# Fitting a minibinder to a fungal conidiation protein

A cysteine sits in a loop beside an aspartate, next to a helix lined with methionine, leucine and phenylalanine. This is the site on our target, a Hypocreales protein described as an element involved in conidiation, possibly represented here by a single domain. Nothing has been measured at the bench: both the structures and the effects of mutations are computer predictions.

Target sequence: MKDPVFFPGLYSATGFDVMAILFCLMVRKNPQINLGPVDCSVALILCDLDLPDEPIVYVTDAFCDLTGYTKPEIVGRNCRFLQTPNPDSKAMPSPHCKAAPTQMRDAIKDRKEVQLRVVNYRKDGQRFYNMVTIIPVDLDDSGHRYAVGFSVEVQ

Starting 72-residue minibinder: NKKKKKKKKRERRLKKQLLILFIRFLKVILKEYNLEEAYDAISKELEDLYNSDLSPEEMYKAFKEILKELLQ

The predicted pose of the binder on its target:
Amino acid sequence: MKDPVFFPGLYSATGFDVMAILFCLMVRKNPQINLGPVDCSVALILCDLDLPDEPIVYVTDAFCDLTGYTKPEIVGRNCRFLQTPNPDSKAMPSPHCKAAPTQMRDAIKDRKEVQLRVVNYRKDGQRFYNMVTIIPVDLDDSGHRYAVGFSVEVQ
Amino acid sequence: NKKKKKKKKRERRLKKQLLILFIRFLKVILKEYNLEEAYDAISKELEDLYNSDLSPEEMYKAFKEILKELLQ
């Protein structure tokens, strides 16, 4: 497993690891979406909803493999960057910056679970369909509101 | 009495799911650290946690302690 687990100083600055996140998901009250079996091989992000622009604060290796981005390129950004090819390009800003689907925004605002298919782009620009599942979670480390995002490439 | 049986059955189901998750984590960790020889002993400890009166949270905390001791 390439994510550091259980070594002091190897966790994220907030102390999150994939095991703690998966445990929180498994014991959550009133689950609305059946996640099936989950483990450390899942493409997962954690977003801090109480920080400006709701940045990704944790990401698994599987998510990096799926998207082609490294963890330092992902952490600190809102996940919408995956909806635009070449989001770091200086050549031309995209005139078609996509907002999150209304269904996704409403679910996050209401702290409800949601699953929907969105178009994403890998770092190399390859287009793919991402079946995204978003689940609000309370990880008692900071008192912040978090959401977990699962990603599965479909079709 | 029905409520207690239903809660106990639900809790046992959750602990079974945790056992499966912990075994998957254990396999990955042992392979990463070249400690596969410890699998049988640790997997037995995990089954004992599952069969105990521990809550799912206590079972999770015990597993984390087992891993901390293993990886020191």
């Amino acid at each position: 497993m390439k994510d550091p687990v259980f070594f002091p100083g190897l966790y994220s600055a907030t102390g999150f690891d994939v095991m703690a996140i998966l445990f929180c998901l498994m014991v959550r009250k009133n689950p609305q979406i059946n996640l099936g079996p989950v483990d450390c091989s899942v493409a997962l992000i954690l977003c801090d909803l109480d920080l400006p622009d709701e940045p990704i604060v944790y990401v698994t290796d599987a998510f990096c493999d799926l998207t082609g981005y490294t963890k330092p390129e992902i952490v600190g950004r809102n996940c919408r960057f995956l909806q635009t090819p070449n989001p770091d390009s200086k050549a031309m800003p995209s005139p078609h910056c996509k907002a999150a689907p209304t269904q996704m925004r409403d679910a996050i605002k209401d702290r409800k679970e949601v699953q929907l298919r969105v178009v994403n782009y890998r770092k190399d620009g390859q287009r793919f369909y991402n079946m995204v599942t978003i689940i609000p979670v309370d990880l008692d480390d900071s008192g912040h509101r978090y959401a977990v995002g699962f990603s599965v490439e479909v079709q | 009495n029905k409520k207690k049986k239903k809660k106990k059955k639900r809790e046992r189901r959750l602990k079974k799911q945790l056992l499966i998750l912990f075994i998957r984590f254990l396999k990955v960790i042992l392979k990463e650290y070249n400690l596969e020889e410890a699998y049988d002993a640790i997997s037995k400890e995990l089954e004992d946690l599952y069969n105990s009166d521990l809550s799912p949270e206590e079972m999770y905390k015990a597993f984390k302690e087992i891993l901390k001791e293993l990886l020191q």

The binder approaches with helices 1 and 3. Every mutation is in the binder, and each variant is compared with the parent, meaning the best design so far. Mutations carry forward only when a variant improves on its parent.

## The Cys40 loop and its surroundings

What do Arg24→Ser in helix 1 and Glu57→Tyr in helix 3 do? Together they are predicted to stabilize the complex, and this variant becomes the parent. Ser24 gives up arginine's salt bridge to target Asp39 but stays against that residue and hydrogen-bonds to the backbone of target Cys40. Tyr57 lies against target Phe23, which glutamate only grazes. Either the snug polar fit or the aromatic pairing could account for the gain.

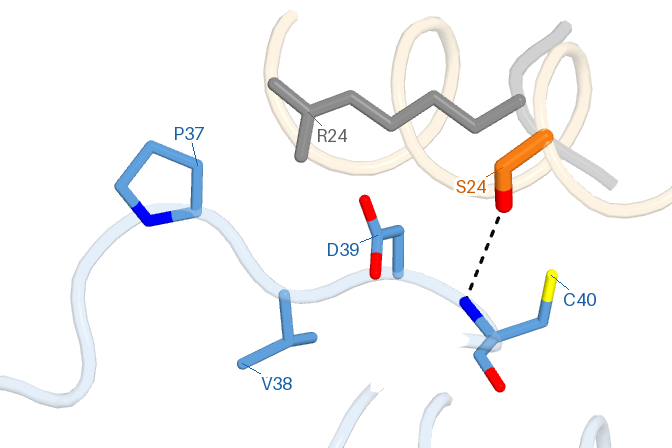
Arg24→Ser, with the old side chain in gray, the new one in orange, and target Pro37, Val38, Asp39 and Cys40 in blue. The close-ups each come from a single predicted structure, whose polar contacts are dashed; the description keeps to bonds found in a majority of the models.

How does the binder respond to Phe25→Val, Val28→Ala and Lys64→Glu? The prediction is a strongly destabilized complex. Phe25 reaches target Val5, Val18, Met19, Leu22 and Cys40, whereas valine keeps only Met19 and Cys40. Ala28 loses hold of target Cys40, and Glu64 rests on target Pro8. The smaller side chains probably leave hydrophobic surface uncovered.

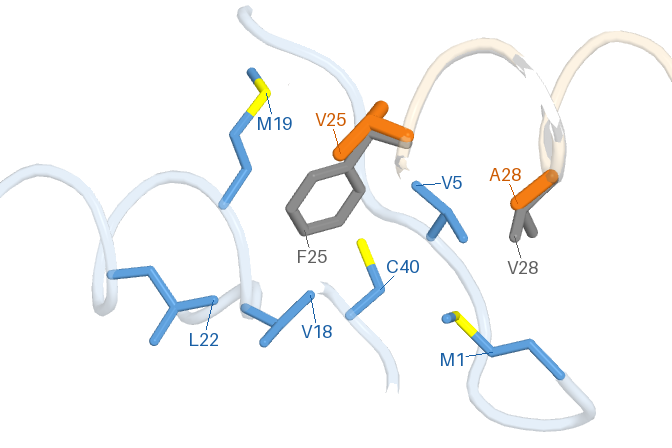
Phe25→Val and Val28→Ala near target Val5, Val18, Met19, Leu22 and Cys40.

What follows from Leu21→Val, Glu32→Lys and Leu67→Met? They are predicted to destabilize the complex severely. The parent's Leu21 touches target Leu22, Val38 and Asp39, while the other two positions make only glancing contact. Valine may be too short, but the variant cannot be placed reliably on the target, so the cause stays open.

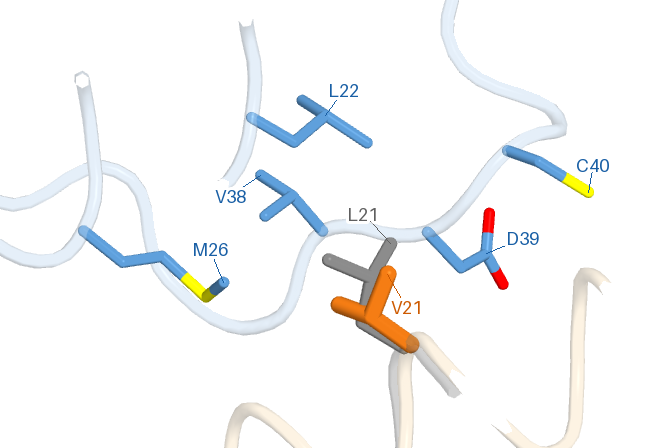
Leu21→Val beside target Leu22, Met26, Val38 and Asp39.

And Gln17→Gly, Leu21→Met and Leu71→Val? This set is predicted to stabilize the complex and is carried forward. Met21 keeps target Leu22 and Val38 and exchanges Asp39 for Met26, plausibly a better partner for a flexible, nonpolar chain. Gly17 still only brushes target Met26, and position 71 moves from target Phe7 to Phe6. Their separate contributions are unknown.

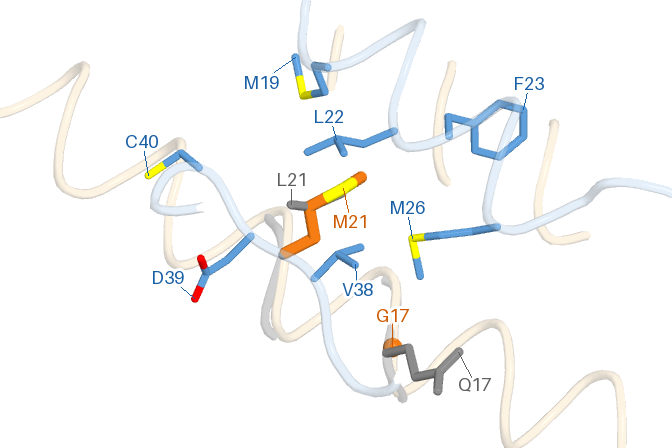
Leu21→Met and Gln17→Gly with target Leu22, Met26, Val38 and Asp39.

## Along the target helix, Val18 to Val27

Do Leu14→Ile, Tyr57→Asp and Met59→Tyr make a difference? Predicted stability is about unchanged, so the parent stays. Ile14 holds target Val27 but loses Met26, Asp57 scarcely reaches target Phe23, and position 59 remains off the interface. New hydrogen bonds from binder Arg10 and Tyr60 to the target backbone, at Val27 and Ala20 respectively, may offset the lost packing.

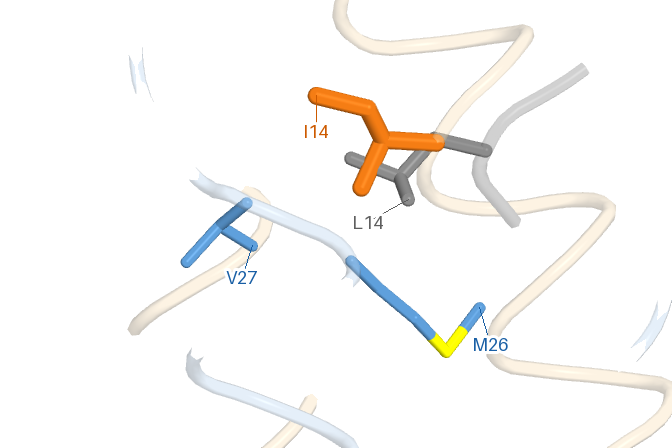
Leu14→Ile next to target Met26 and Val27.

What happens with Leu18→Phe, Tyr33→Arg and Leu67→Met? A large destabilization is predicted. Phe18 keeps target Phe23 and Met26 and adds Val27, Arg33 loses target Pro8, and position 67 switches from target Phe7 to Met19. Binder Met21 and Phe63 also lose some packing. The added ring may disturb the neighboring fit, though the contacts single out no cause.

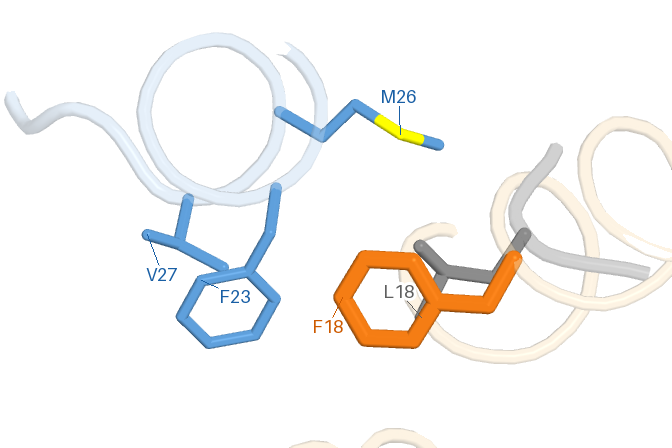
Leu18→Phe beside target Phe23, Met26 and Val27.

How do Phe25→Asn and Tyr60→Trp fare? The pair is predicted to destabilize the complex greatly. Asn25 hydrogen-bonds to the backbone of target Cys40, but Ser24 loses its own bond there, and the former ring's contacts with target Leu10, Val18 and Leu22 disappear. So does the salt bridge from binder Lys64 to target Asp17. Trp60 spreads from target Phe23 onto Met19 and Ala20, apparently without making up the loss.

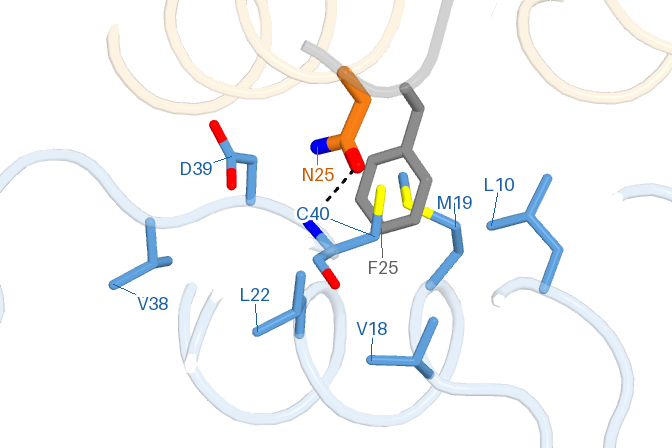
Phe25→Asn among target Leu10, Val18, Met19, Leu22 and Cys40.

What if Leu14→Ile comes with Leu67→Phe? The combination is predicted to stabilize the complex, making it the new parent. Ile14 retains target Met26 and Val27, and binder Arg10 gains a hydrogen bond to the Val27 backbone. Phe67 leaves target Phe7 for Phe6 and Met19. An aromatic ring may suit this nonpolar space between loop and helix, although its effect is not isolated.

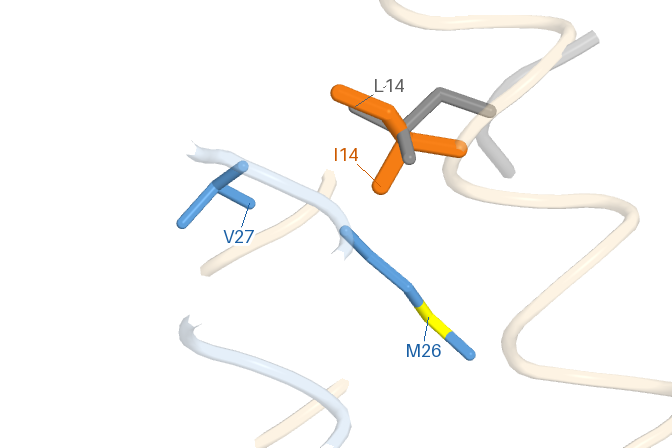
Leu14→Ile alongside target Met26 and Val27.

Where do Leu18→Gln and Tyr33→His lead? They are predicted to destabilize the complex. The binder adopts a different pose, with Gln18 leaving target Phe23 and hydrogen-bonding to the backbone of target Met26 and Arg28. His33 bonds to the target backbone at Val5 and Phe6. These polar links seem a poor exchange for leucine's hydrophobic fit.

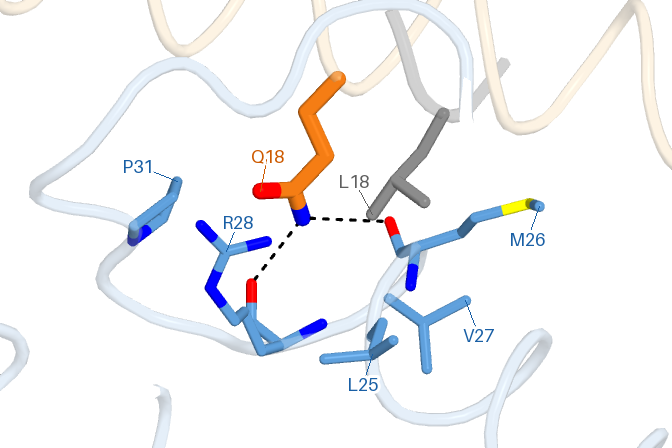
Leu18→Gln near target Met26, Arg28 and Pro31, with the old binder laid onto the new pose.

## The central patch and its polar rim

What is the effect of Ser24→Lys, Glu32→Arg and Lys64→Arg? The complex is predicted to be sharply destabilized. In the parent, Ser24 bonds to the backbone of target Cys40, Lys64 pairs with target Asp17, and Glu32 has no lasting partner. Lysine may crowd the loop at position 24, but no trustworthy pose emerges to confirm this.

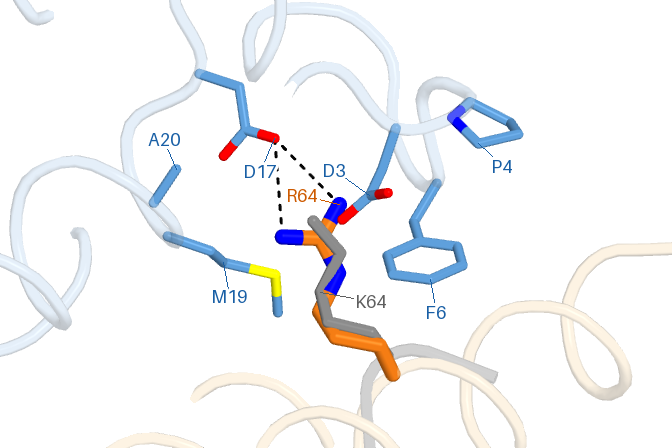
Lys64→Arg near target Asp17, Met19 and Ala20.

How does Phe25→Val behave alongside Glu32→Gly? This variant is predicted to destabilize the complex heavily. Of the ring's broad footprint, Val25 keeps only target Met19, and binder Ser24 loses its backbone hydrogen bond. Position 32 has no steady contact before or after. That points toward the missing ring, though glycine could also loosen the binder's helix.

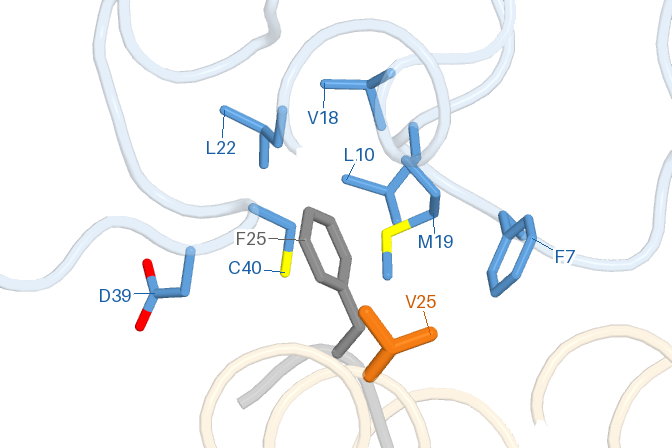
Phe25→Val among target Val18, Met19, Leu22, Asp39 and Cys40.

What comes of Lys4→Thr and Ile20→Tyr? Predicted stability holds about level, and neither is kept. Isoleucine only skims target Pro37, whereas Tyr20 lies along Pro37, Val38 and Asp39 and hydrogen-bonds to that aspartate. Binder Phe25 loses its Asp39 contact, and position 4 stays clear of the target. Extra contact at the rim need not improve a design.

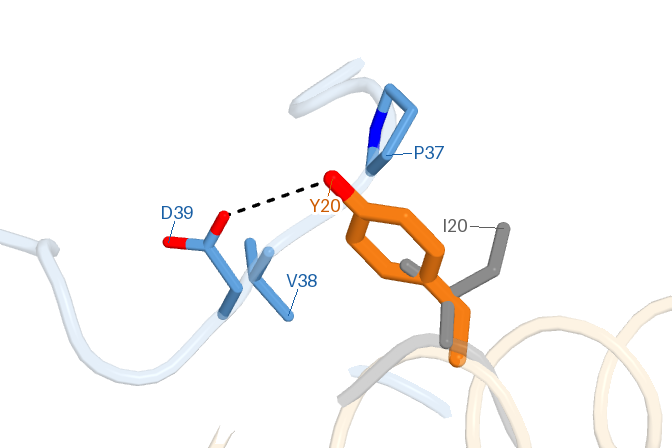
Ile20→Tyr beside target Pro37, Val38 and Asp39.

What about Leu18→Val with Phe25→Lys? Strong destabilization is the prediction. Val18 keeps target Phe23 but loses Met26. Lys25 still meets target Val5, Met19 and Cys40 and adds Phe7, yet loses Val18, Leu22 and Asp39, while Ser24's backbone bond disappears. A slender, charged chain is probably a poor substitute for a ring in this largely nonpolar patch.

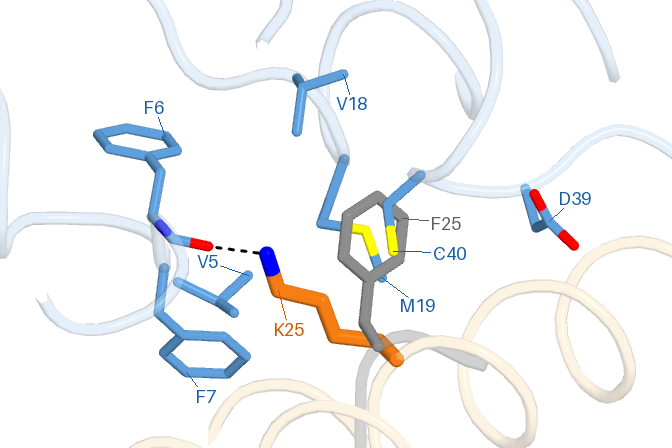
Phe25→Lys with target Val5, Phe7, Val18, Met19 and Cys40.

## Between the target helix and the Pro37 loop

How does Leu18→Gln play out with Glu32→Lys? The two are predicted to destabilize the complex greatly. The pose changes again: Gln18 trades packing against target Phe23 and Met26 for contact with Pro31 and hydrogen bonds to Met26 and Arg28. Lys32 merely grazes target Phe7. Both glutamine variants suggest that Leu18 helps hold helix 1 in position.

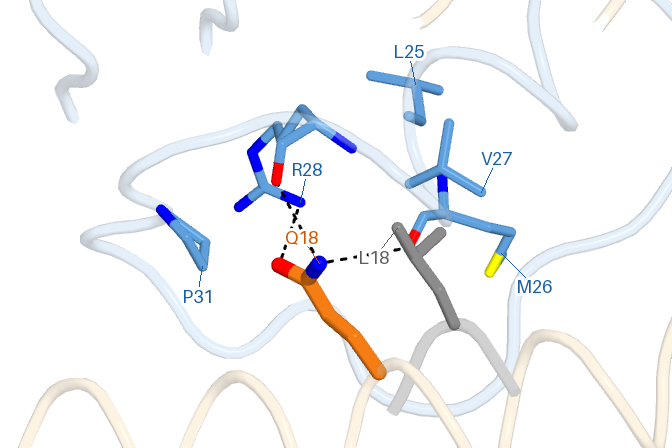
Leu18→Gln by target Met26, Arg28 and Pro31, with the old binder superimposed on the new pose.

Does Ile20→Tyr with Lys68→Arg alter the picture? The complex is predicted to be about as stable as before, and the parent is retained. Tyr20 again covers target Pro37 through Asp39 and bonds to Asp39, while neither residue at 68 engages the target. Water may compete for that hydrogen bond, limiting its value.

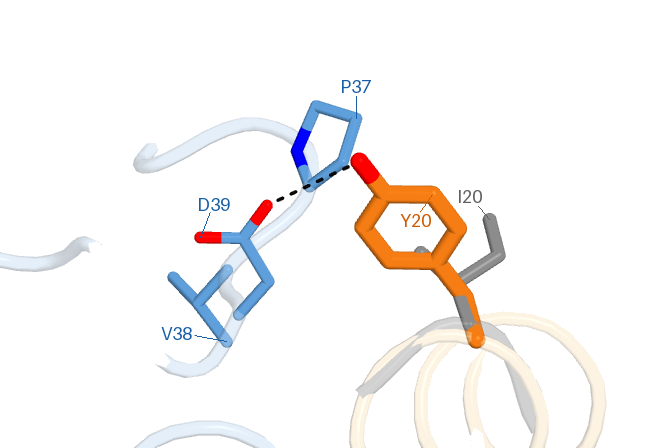
Ile20→Tyr along target Pro37, Val38 and Asp39.

What do Leu18→Trp and Lys68→Ile bring? They are predicted to destabilize the complex severely. The parent's Leu18 sits against target Phe23 and Met26, while Lys68 has no steady partner. Tryptophan may be too bulky, though without a dependable pose this remains a guess.

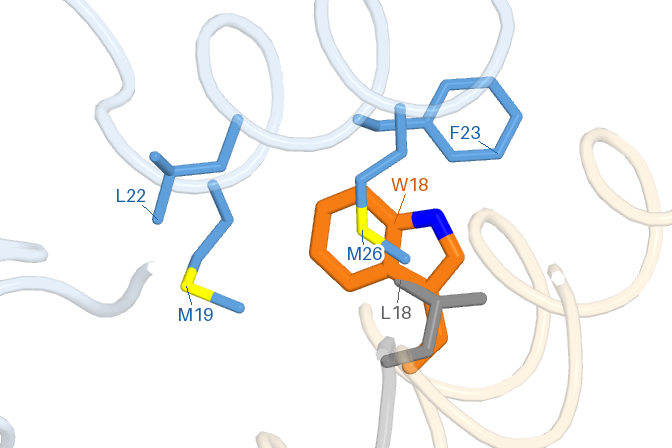
Leu18→Trp near target Met19, Leu22, Phe23 and Met26.

How do Leu18→Glu, Ile29→Trp and Lys68→Tyr act together? The predicted result is a major destabilization. The binder shifts, taking Glu18 to target Pro31 and moving position 29 from target Phe6 to Met19, while Tyr68 stays unengaged. Binder Arg10 and Ile14 lose their grip on target Val27, although new contacts form elsewhere. Charge at 18 or bulk at 29 could drive the move.

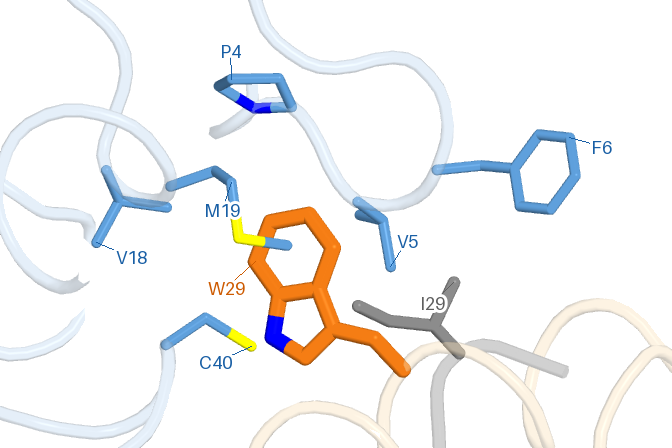
Ile29→Trp near target Phe6, Val18 and Met19, with the old binder overlaid on the new pose.

## Around target Asp39 and Asp17

What results from Ser24→Arg and Glu32→Ile? This pairing is predicted to destabilize the complex strongly. The parent's Ser24 nestles against target Asp39 and Cys40, but the variant has no reliable placement. Arginine may fit less well here, yet it forms a salt bridge in the starting design, so the changed surroundings or the loss of Glu32 may also matter.

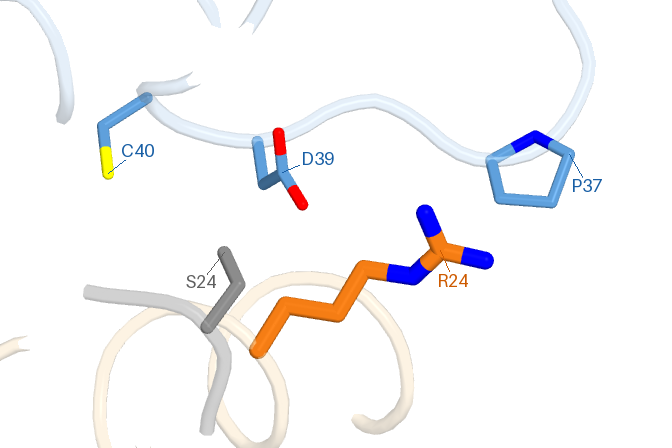
Ser24→Arg beside target Pro37, Asp39 and Cys40.

How does helix 3 take Tyr60→Phe and Phe67→Arg? They are predicted to destabilize the complex. Phe60 touches target Met19, Ala20 and Phe23 but loses tyrosine's hydrogen bond to the Ala20 backbone. Arg67 keeps target Met19, swaps Phe6 for Pro8 and forms a salt bridge with Asp17. That charge pair apparently cannot repay the lost hydroxyl and aromatic packing.

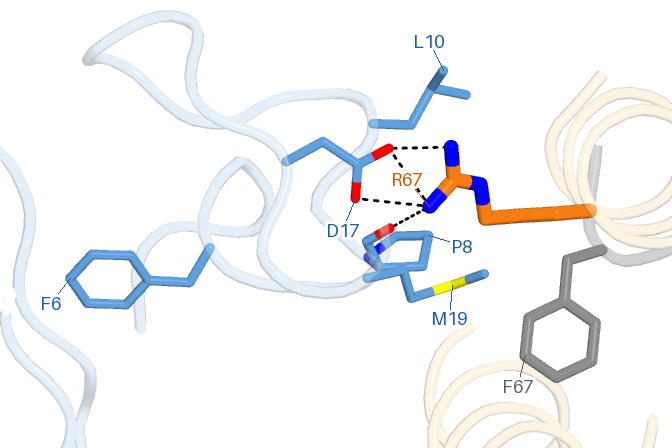
Phe67→Arg among target Phe6, Pro8, Asp17 and Met19.

## The whole interface

The best design carries Leu14→Ile, Gln17→Gly, Leu21→Met, Arg24→Ser, Glu57→Tyr, Leu67→Phe and Leu71→Val. Its complex is confidently modelled and predicted to be far more stable than the starting one.

Its sequence: NKKKKKKKKRERRIKKGLLIMFISFLKVILKEYNLEEAYDAISKELEDLYNSDLSPYEMYKAFKEIFKELVQ

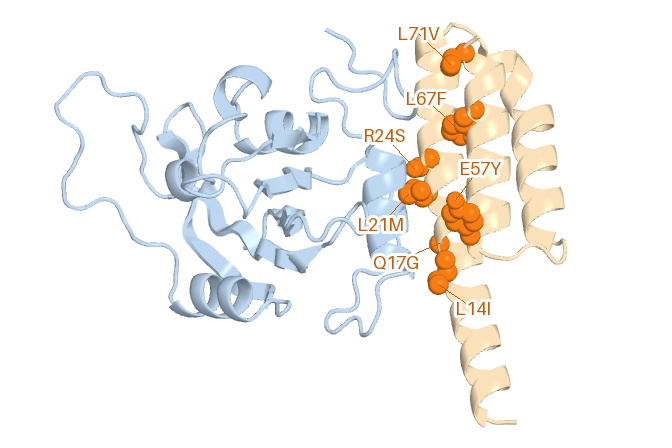
The whole final complex, with the target in pale blue, the binder in pale orange, and side chains that differ from the start as orange spheres.

The predictions favor a hydrophobic face on helix 1. Phe25 covers target Val18, Met19, Leu22 and Cys40, Leu18 fits against target Phe23 and Met26, and flexible Met21 lies between them, with Ile14 extending the face to target Val27. At position 24 they favor a small polar residue that can bond to the target's Cys40 backbone.

On helix 3, the favored design sets aromatic Tyr57 and Tyr60 against target Phe23, and Phe67 against target Phe6 and Met19. Tyr60 also bonds to the backbone of target Ala20, and Lys64 pairs with target Asp17.

The predictions argue against smaller or polar residues at 25, long basic residues at 24, and changes of size or polarity at 18, while tyrosine at 20 brings no evident benefit. Because the mutations always come in groups, these preferences are firmest at Leu18 and Phe25, where several different replacements point the same way.